Mutating a minibinder against a baseplate assembly protein

The target is a baseplate assembly protein, or possibly one domain of it: MTTRYTGMNPDGTGNLNDMEHLKQSVRDILTTPLASRVMRREYGSLVPDLIDEPMNNTTRLQCMSAAVIALTRWEPRIALDAIDVVWKAGGRAGVTLSGTVMQTMQNVELTITLRE

The starting design is an 88-residue minibinder: SLEIFLPILLLANKIYRVPNTEAREKYLEKFEKLIDRIDDYDQLEELYDFSKRMKKKAKKSNFSKLSKRKIKKIKKMLKKRMKEVENQ

Here is the predicted structure of the unmutated complex.
């Protein structure tokens, strides 16, 4: 059974907005190439560069490692338990991660599309 | 050794995030054991550079004093291991 981030926001709308904000933050970090921002050149990850490489186990491990490095640096809300990078039909690629949201101590699983 | 790199990165993430002192110490112990198994200088250097960036970020943020100490300890352990591998 997958445990989801539930957020205990007292204003009544925060659960979906908090999860959407977190998912969008993770997507932005993983899909922003390093040195692509003028003000924050270290922001982002190596993932965009790596998903252009051959789809093999070595590249998959490199992608997963790059994602953990980037999320550890730029997304403080999640303590990561696991991450998986998968190639899907039609040349699509995605990331599934699981972890704990540190503000609520609730488990979360996110699926992020990296390449449509 | 690429296979061991990801578990080390996940442990570092836990060390930097979790507030519980006992859990953090257990993660740190596992981290230390795993880096002793790395003989690839370039992989150790990547981990060291990562911890150096996290130490810099911790100085500019509201990381707990205990978290900052563990980042510093991780950096020292990595540098020690790098010197051992370099001298082999």
């Amino acid at each position: 059974m997958t445990t989801r981030y539930t957020g205990m926001n007292p204003d009544g709308t925060g659960n979906l907005n908090d999860m959407e904000h977190l998912k969008q933050s993770v997507r932005d970090i993983l899909t922003t190439p390093l040195a692509s921002r003028v003000m924050r050149r270290e922001y982002g990850s190596l993932v965009p560069d790596l998903i252009d490489e051959p789809m093999n186990n070595t590249t998959r491990l490199q992608c997963m490692s790059a994602a953990v490095i980037a999320l550890t640096r730029w997304e403080p809300r999640i303590a990561l338990d696991a991450i998986d990078v998968v190639w899907k039909a039609g040349g699509r690629a995605g990331v599934t991660l699981s972890g704990t949201v540190m503000q609520t101590m609730q488990n979360v699983e996110l699926t992020i599309t990296l390449r449509e | 050794s690429l296979e061991i790199f990801l578990p080390i990165l996940l442990l570092a993430n836990k060390i930097y995030r979790v507030p519980n002192t006992e859990a953090r110490e257990k993660y740190l112990e596992k981290f230390e054991k795993l880096i002793d198994r790395i003989d690839d200088y370039d992989q150790l250097e990547e981990l060291y550079d990562f911890s150096k960036r996290m130490k810099k970020k911790a100085k500019k943020s509201n990381f707990s004093k205990l978290s900052k100490r563990k980042i510093k300890k991780i950096k020292k352990m990595l540098k020690k291991r790098m010197k051992e591998v370099e001298n082999q």

All structures and binding effects described here are computed predictions, not laboratory measurements.

What happens when the binder takes K to N at position 14 and Y to H at position 16? Predicted affinity decreases sharply, so the starting sequence remains the working design. On the binder's first helix, K14 lies against the target's A79 and forms a salt bridge with D81, while Y16 rests on the target's T72. The variant cannot be placed reliably. Losing the charge pair may matter, but the two mutations are not tested separately.

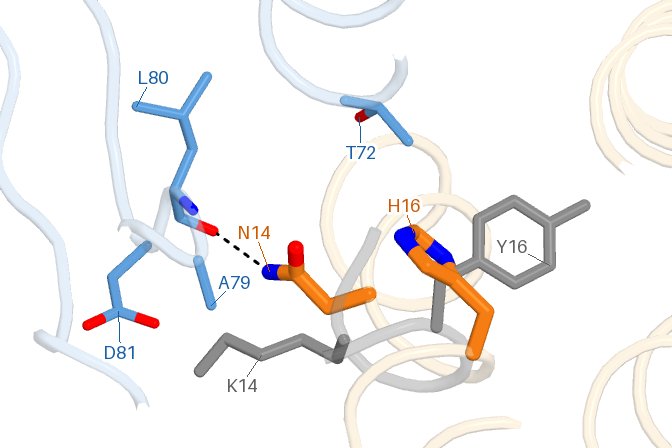
Positions 14 (K to N) and 16 (Y to H), with old side chains in gray, new ones in orange and target residues T72, A79, L80 and D81 in blue. Dashes in these pictures mark polar contacts in a single prediction; the text follows the consensus of the predictions, so the two can differ.

How does Y to N at position 16 fare alongside P to Y at position 19? This variant is a better predicted binder and becomes the working design. N16 gives up the contact with the target's T72, so tyrosine appears dispensable there. In the loop after the first helix, Y19 sits against the target's M102 as proline did, and adds a hydrogen bond to its backbone. Proline cannot donate such a bond, which may explain the gain.

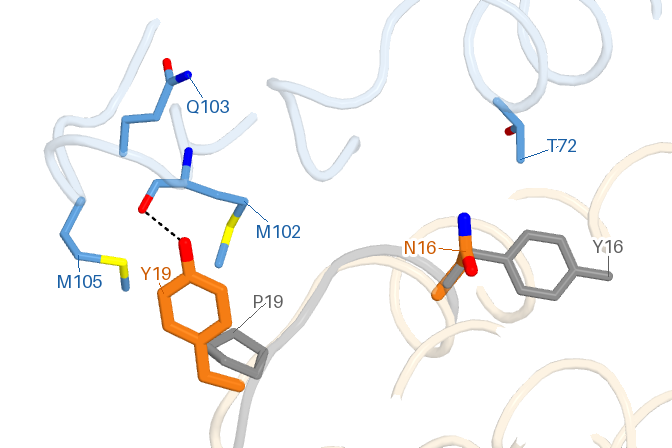
Positions 16 (Y to N) and 19 (P to Y), with target residues T72, M102, Q103 and M105.

What follows from N to Y at position 13 and R to E at position 17? The pair is expected to hurt badly and is dropped. From the first helix, N13 hydrogen bonds to the target's T72 and the backbone of L80, while R17 bonds to the target backbone at L71, T72, E75, P76 and I78. No dependable binding arrangement emerges for the variant. Glutamate cannot donate hydrogen bonds to backbone oxygens as arginine does, and tyrosine may be too large for the asparagine's place.

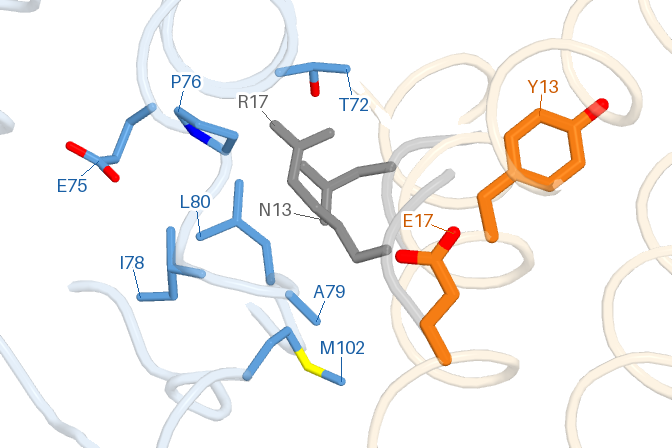
Positions 13 (N to Y) and 17 (R to E), overlaid on the earlier pose with target residues including T72, E75, I78 and L80.

What about K to M at position 14 with V to M at position 18? The variant is far inferior by the score and is set aside. Its placement is uncertain, but methionine cannot keep lysine's salt bridge to the target's D81. Since the binder's loop residue V18 only grazes the target's M102, the missing charge seems the likelier cause.

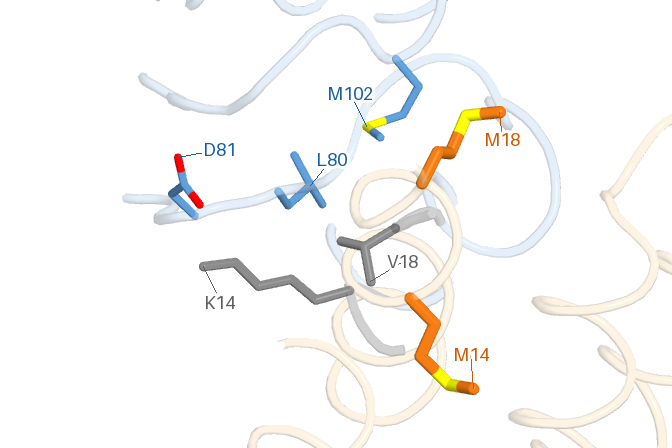
Positions 14 (K to M) and 18 (V to M), overlaid on the earlier pose with target residues L80, D81 and M102.

How does the binder respond to L to I at position 2 and F to V at position 50? The pair is predicted to be harmless but brings no clear gain, and is not kept. I2 lacks leucine's steady contacts with the target's T58 and L61. On the third helix, the smaller V50 still reaches the target's I69 but no longer T72. Those contacts may be expendable, or offset by changes such as a new salt bridge from binder K57 to target E42.

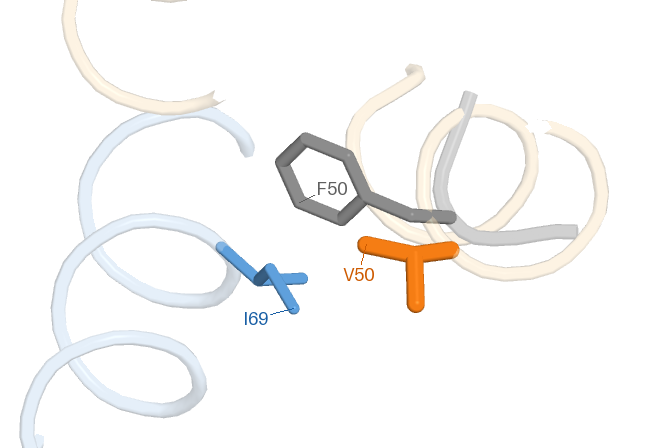
F to V at position 50 beside target residue I69, with the earlier binder overlaid on the variant's pose.

What do D to E at position 42 and R to M at position 53 bring? Predicted affinity increases, and both third-helix mutations join the working design. Position 42 has no consistent target contact before or after. The binder's R53 pressed a positive charge close to the target's R73, whereas M53 touches the same residue with a neutral chain. Relief of that repulsion is the probable benefit, though it is not isolated.

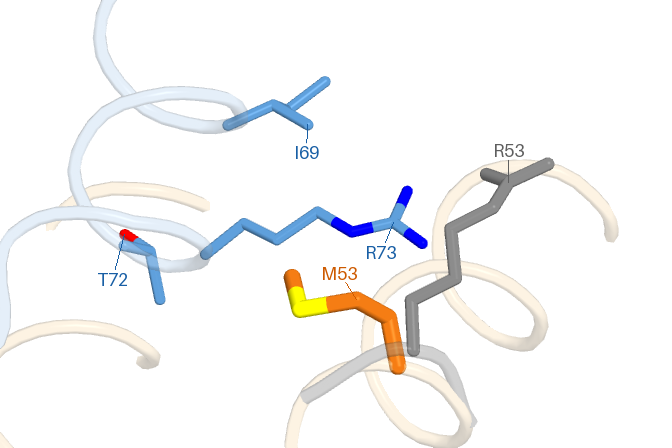
R to M at position 53, with target residues I69, T72 and R73.

What if L to H at position 6 accompanies F to V at position 50? The result is a much poorer predicted binder, and neither mutation stays. On the first helix, H6 meets the target's M64 as leucine did, while V50 again holds the target's I69 and loses T72. Binder F5 also leaves target S65, and binder M53 leaves target R73. Because V50 was tolerated earlier, albeit in a different background, suspicion falls on placing polar histidine against a hydrophobic methionine.

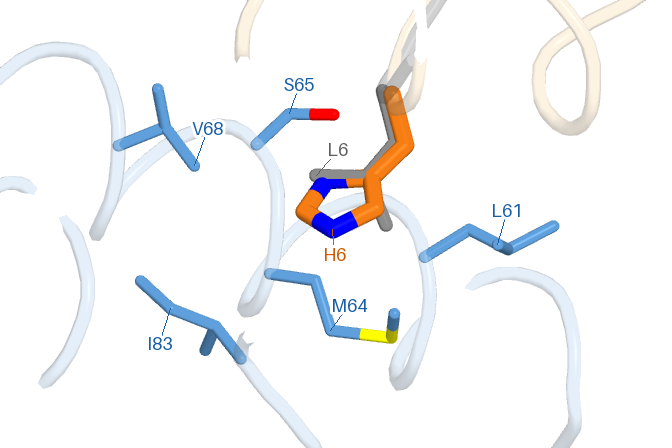
L to H at position 6, with target residues L61, M64, S65, V68 and I83.

Where do L to Q at position 9 and R to A at position 17 lead? They are predicted to be very harmful and are discarded. In the first helix, L9 covers the target's S65, V68 and I69, a largely hydrophobic patch that probably suits glutamine poorly. Alanine cannot make the side-chain hydrogen bonds that tie R17 to the target backbone. With no trustworthy model of the variant complex, either loss could be responsible.

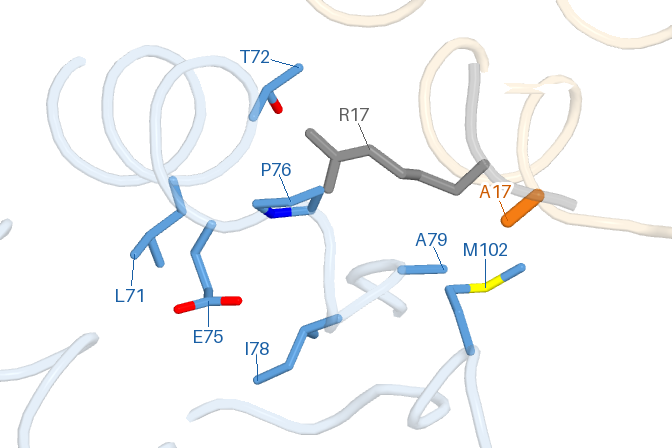
R to A at position 17, with target residues including L71, T72, E75, P76 and I78.

What is the effect of E to Q at position 3 and N to Q at position 13? Predicted affinity decreases, so the working design stands. Binder position 3 only brushes the target in either form. Q13 keeps the bond to the target's L80 backbone and adds one to that of I78, but loses the bond to T72. Binder L9 also slips off target V68. Glutamine's extra length may spoil a fit that asparagine makes neatly.

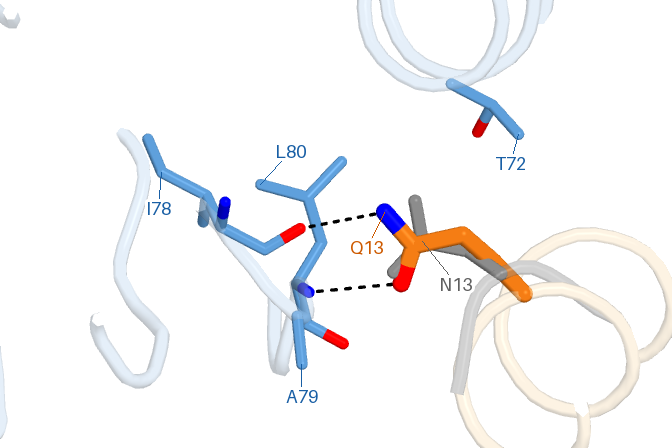
N to Q at position 13, with target residues T72, I78, A79 and L80.

How do E to D at position 46 and F to L at position 50 turn out? This variant is superior by the score, and both mutations are carried forward. On the third helix, D46 now touches the target's I69, where E46 had no stable contact, and L50 keeps the target's T72 while releasing I69. The binder's L2, F5 and N13 gain packing against the target's Q62, I69 and T72 respectively, although a few contacts vanish elsewhere. The smaller side chains may let the first helix settle more snugly.

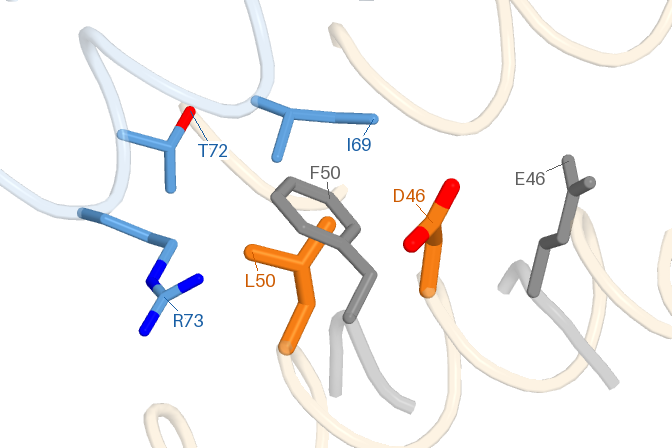
Positions 46 (E to D) and 50 (F to L), with target residues I69, T72 and R73.

What comes of N to W at position 13 with V to N at position 18? Predicted affinity decreases steeply, and the pair is left behind. The variant finds no convincing seat on the target. Binder V18 had only a glancing contact with target M102, so the more plausible problem is bulky tryptophan replacing the small amide that links the target's T72 and L80.

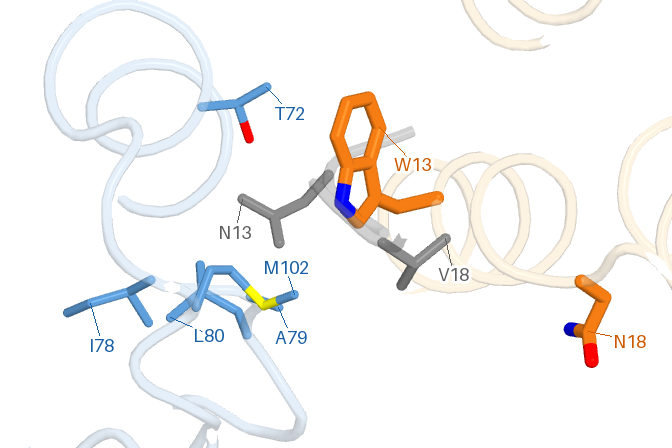
Positions 13 (N to W) and 18 (V to N), overlaid on the earlier pose with target residues including T72, L80 and M102.

And L to I at position 9 with V to I at position 18? These mutations are expected to hurt greatly and are not adopted. Isoleucine branches closer to the backbone than leucine and may fit poorly where L9 meets the target's S65, V68 and I69, while binder V18 hardly engages the target. The variant's pose is too uncertain for contacts to explain so large an effect.

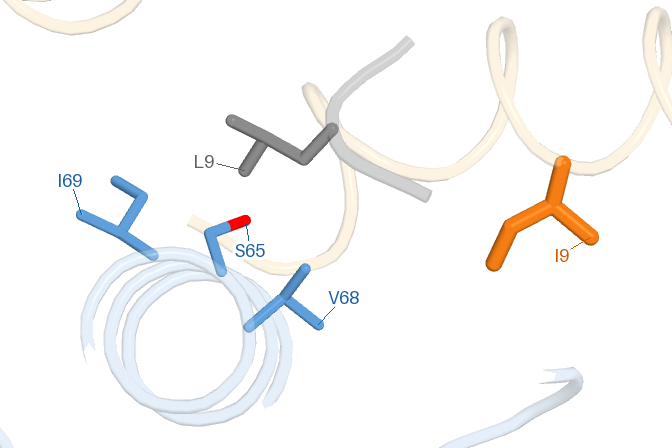
L to I at position 9, overlaid on the earlier pose with target residues S65, V68 and I69.

What happens with L to I at position 2 and N to D at position 13? By the score, the variant is far inferior to the working design, which is retained. I2 only skims the target, D13 loses the hydrogen bonds to the target's T72 and L80, and the binder shifts. Aspartate has asparagine's size but is charged and lacks its hydrogen bond donor. As I2 was tolerated in an earlier pairing, D13 is the stronger suspect.

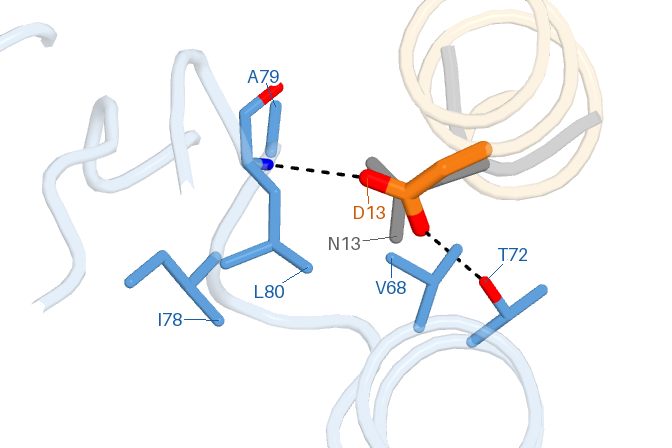
N to D at position 13, with target residues V68, T72, I78, A79 and L80.

How does E to M at position 3 combine with N to T at position 13? They make a far poorer predicted binder and are rejected. The binder adopts a different pose, with M3 losing a faint contact to the target's L61 and T13 scarcely reaching the target's L80. Threonine is polar, but perhaps too short to span the target's T72 and L80 as asparagine does.

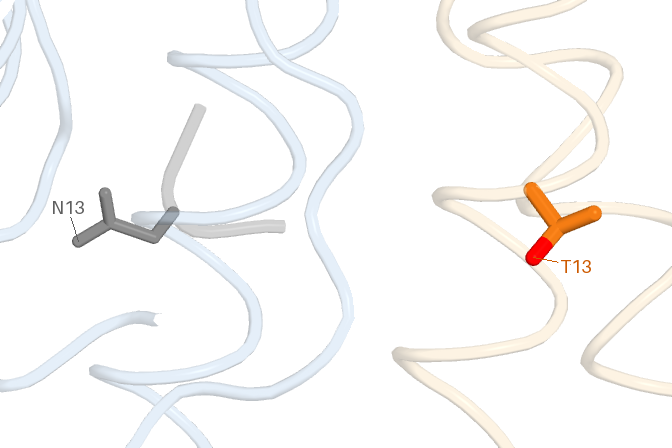
N to T at position 13, with the earlier binder overlaid on the variant's pose and no target residues drawn.

What about L to K at position 2 and L to Q at position 10? This first-helix pair is predicted to be strongly harmful and is not taken up. K2 leaves the target's T58, L61 and Q62 for M64 and a salt bridge with D84. Q10 trades packing on the target's V68 for a bond to the L80 backbone. The binder shifts, and its N13 loses hold of the target's L80, so the new polar contacts apparently do not repay what is lost.

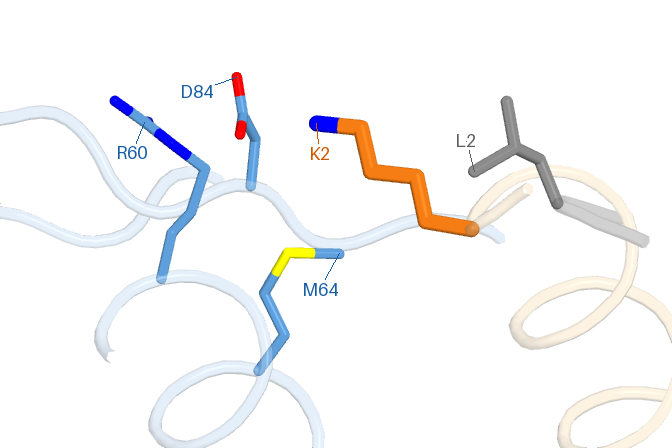
L to K at position 2 with target residues R60, M64 and D84, the earlier binder overlaid on the variant's pose.

What results from L to W at position 10 and R to F at position 17? Predicted affinity decreases by a wide margin, leaving the working design unchanged. The binder sits differently, and neither aromatic side chain makes lasting contact. Tryptophan may be too large for leucine's spot on the target's V68, and phenylalanine cannot reproduce arginine's hydrogen bonds to the target backbone.

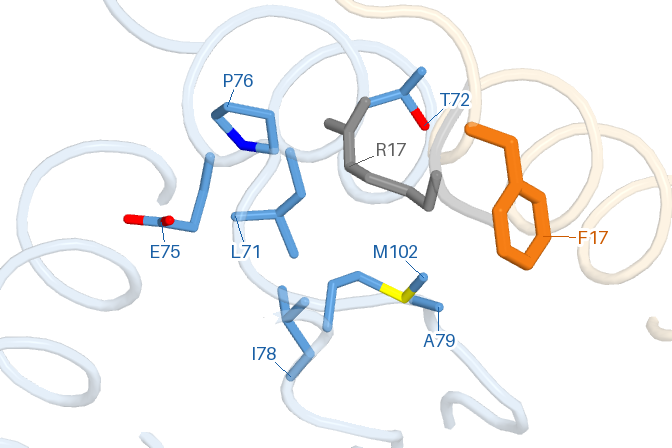
R to F at position 17, with target residues including L71, T72, E75, P76 and I78.

The best design overall, a far better predicted binder than the start, carries Y to N at position 16, P to Y at 19, D to E at 42, E to D at 46, F to L at 50 and R to M at 53. Its interface is modelled with confidence, and its sequence is: SLEIFLPILLLANKINRVYNTEAREKYLEKFEKLIDRIDDYEQLEDLYDLSKMMKKKAKKSNFSKLSKRKIKKIKKMLKKRMKEVENQ

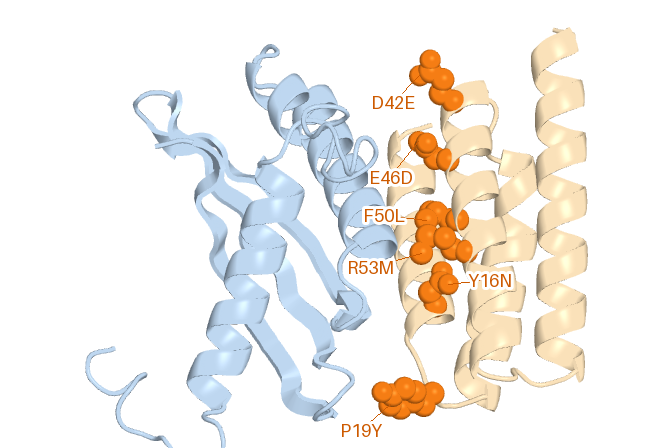
The final complex, with the target in pale blue, the binder in pale orange and side chains that differ from the start as orange spheres.

What does this target want from a binder? The predictions favor a first helix whose hydrophobic face, made of L2, F5, L6, L9 and L10, follows the target helix from T58 to I69. They favor asparagine at binder position 13 to link the target's T72 and L80, arginine at 17 to bond with the target backbone between L71 and I78, and lysine at 14 opposite the target's D81. Around this core, the better predicted binders have tyrosine at 19 against the target's M102, the compact D46 and L50 over the target's I69 and T72, and neutral methionine at 53 beside the target's R73.

The predictions argue against replacing the binder's N13, K14 or R17, putting polar residues at 6, 9 or 10, or facing the target's R73 with a positive charge at 53. Even hydrophobic substitutes, isoleucine at 9 and tryptophan at 10, look risky. Because every variant carries two mutations, these preferences for single positions remain inferences.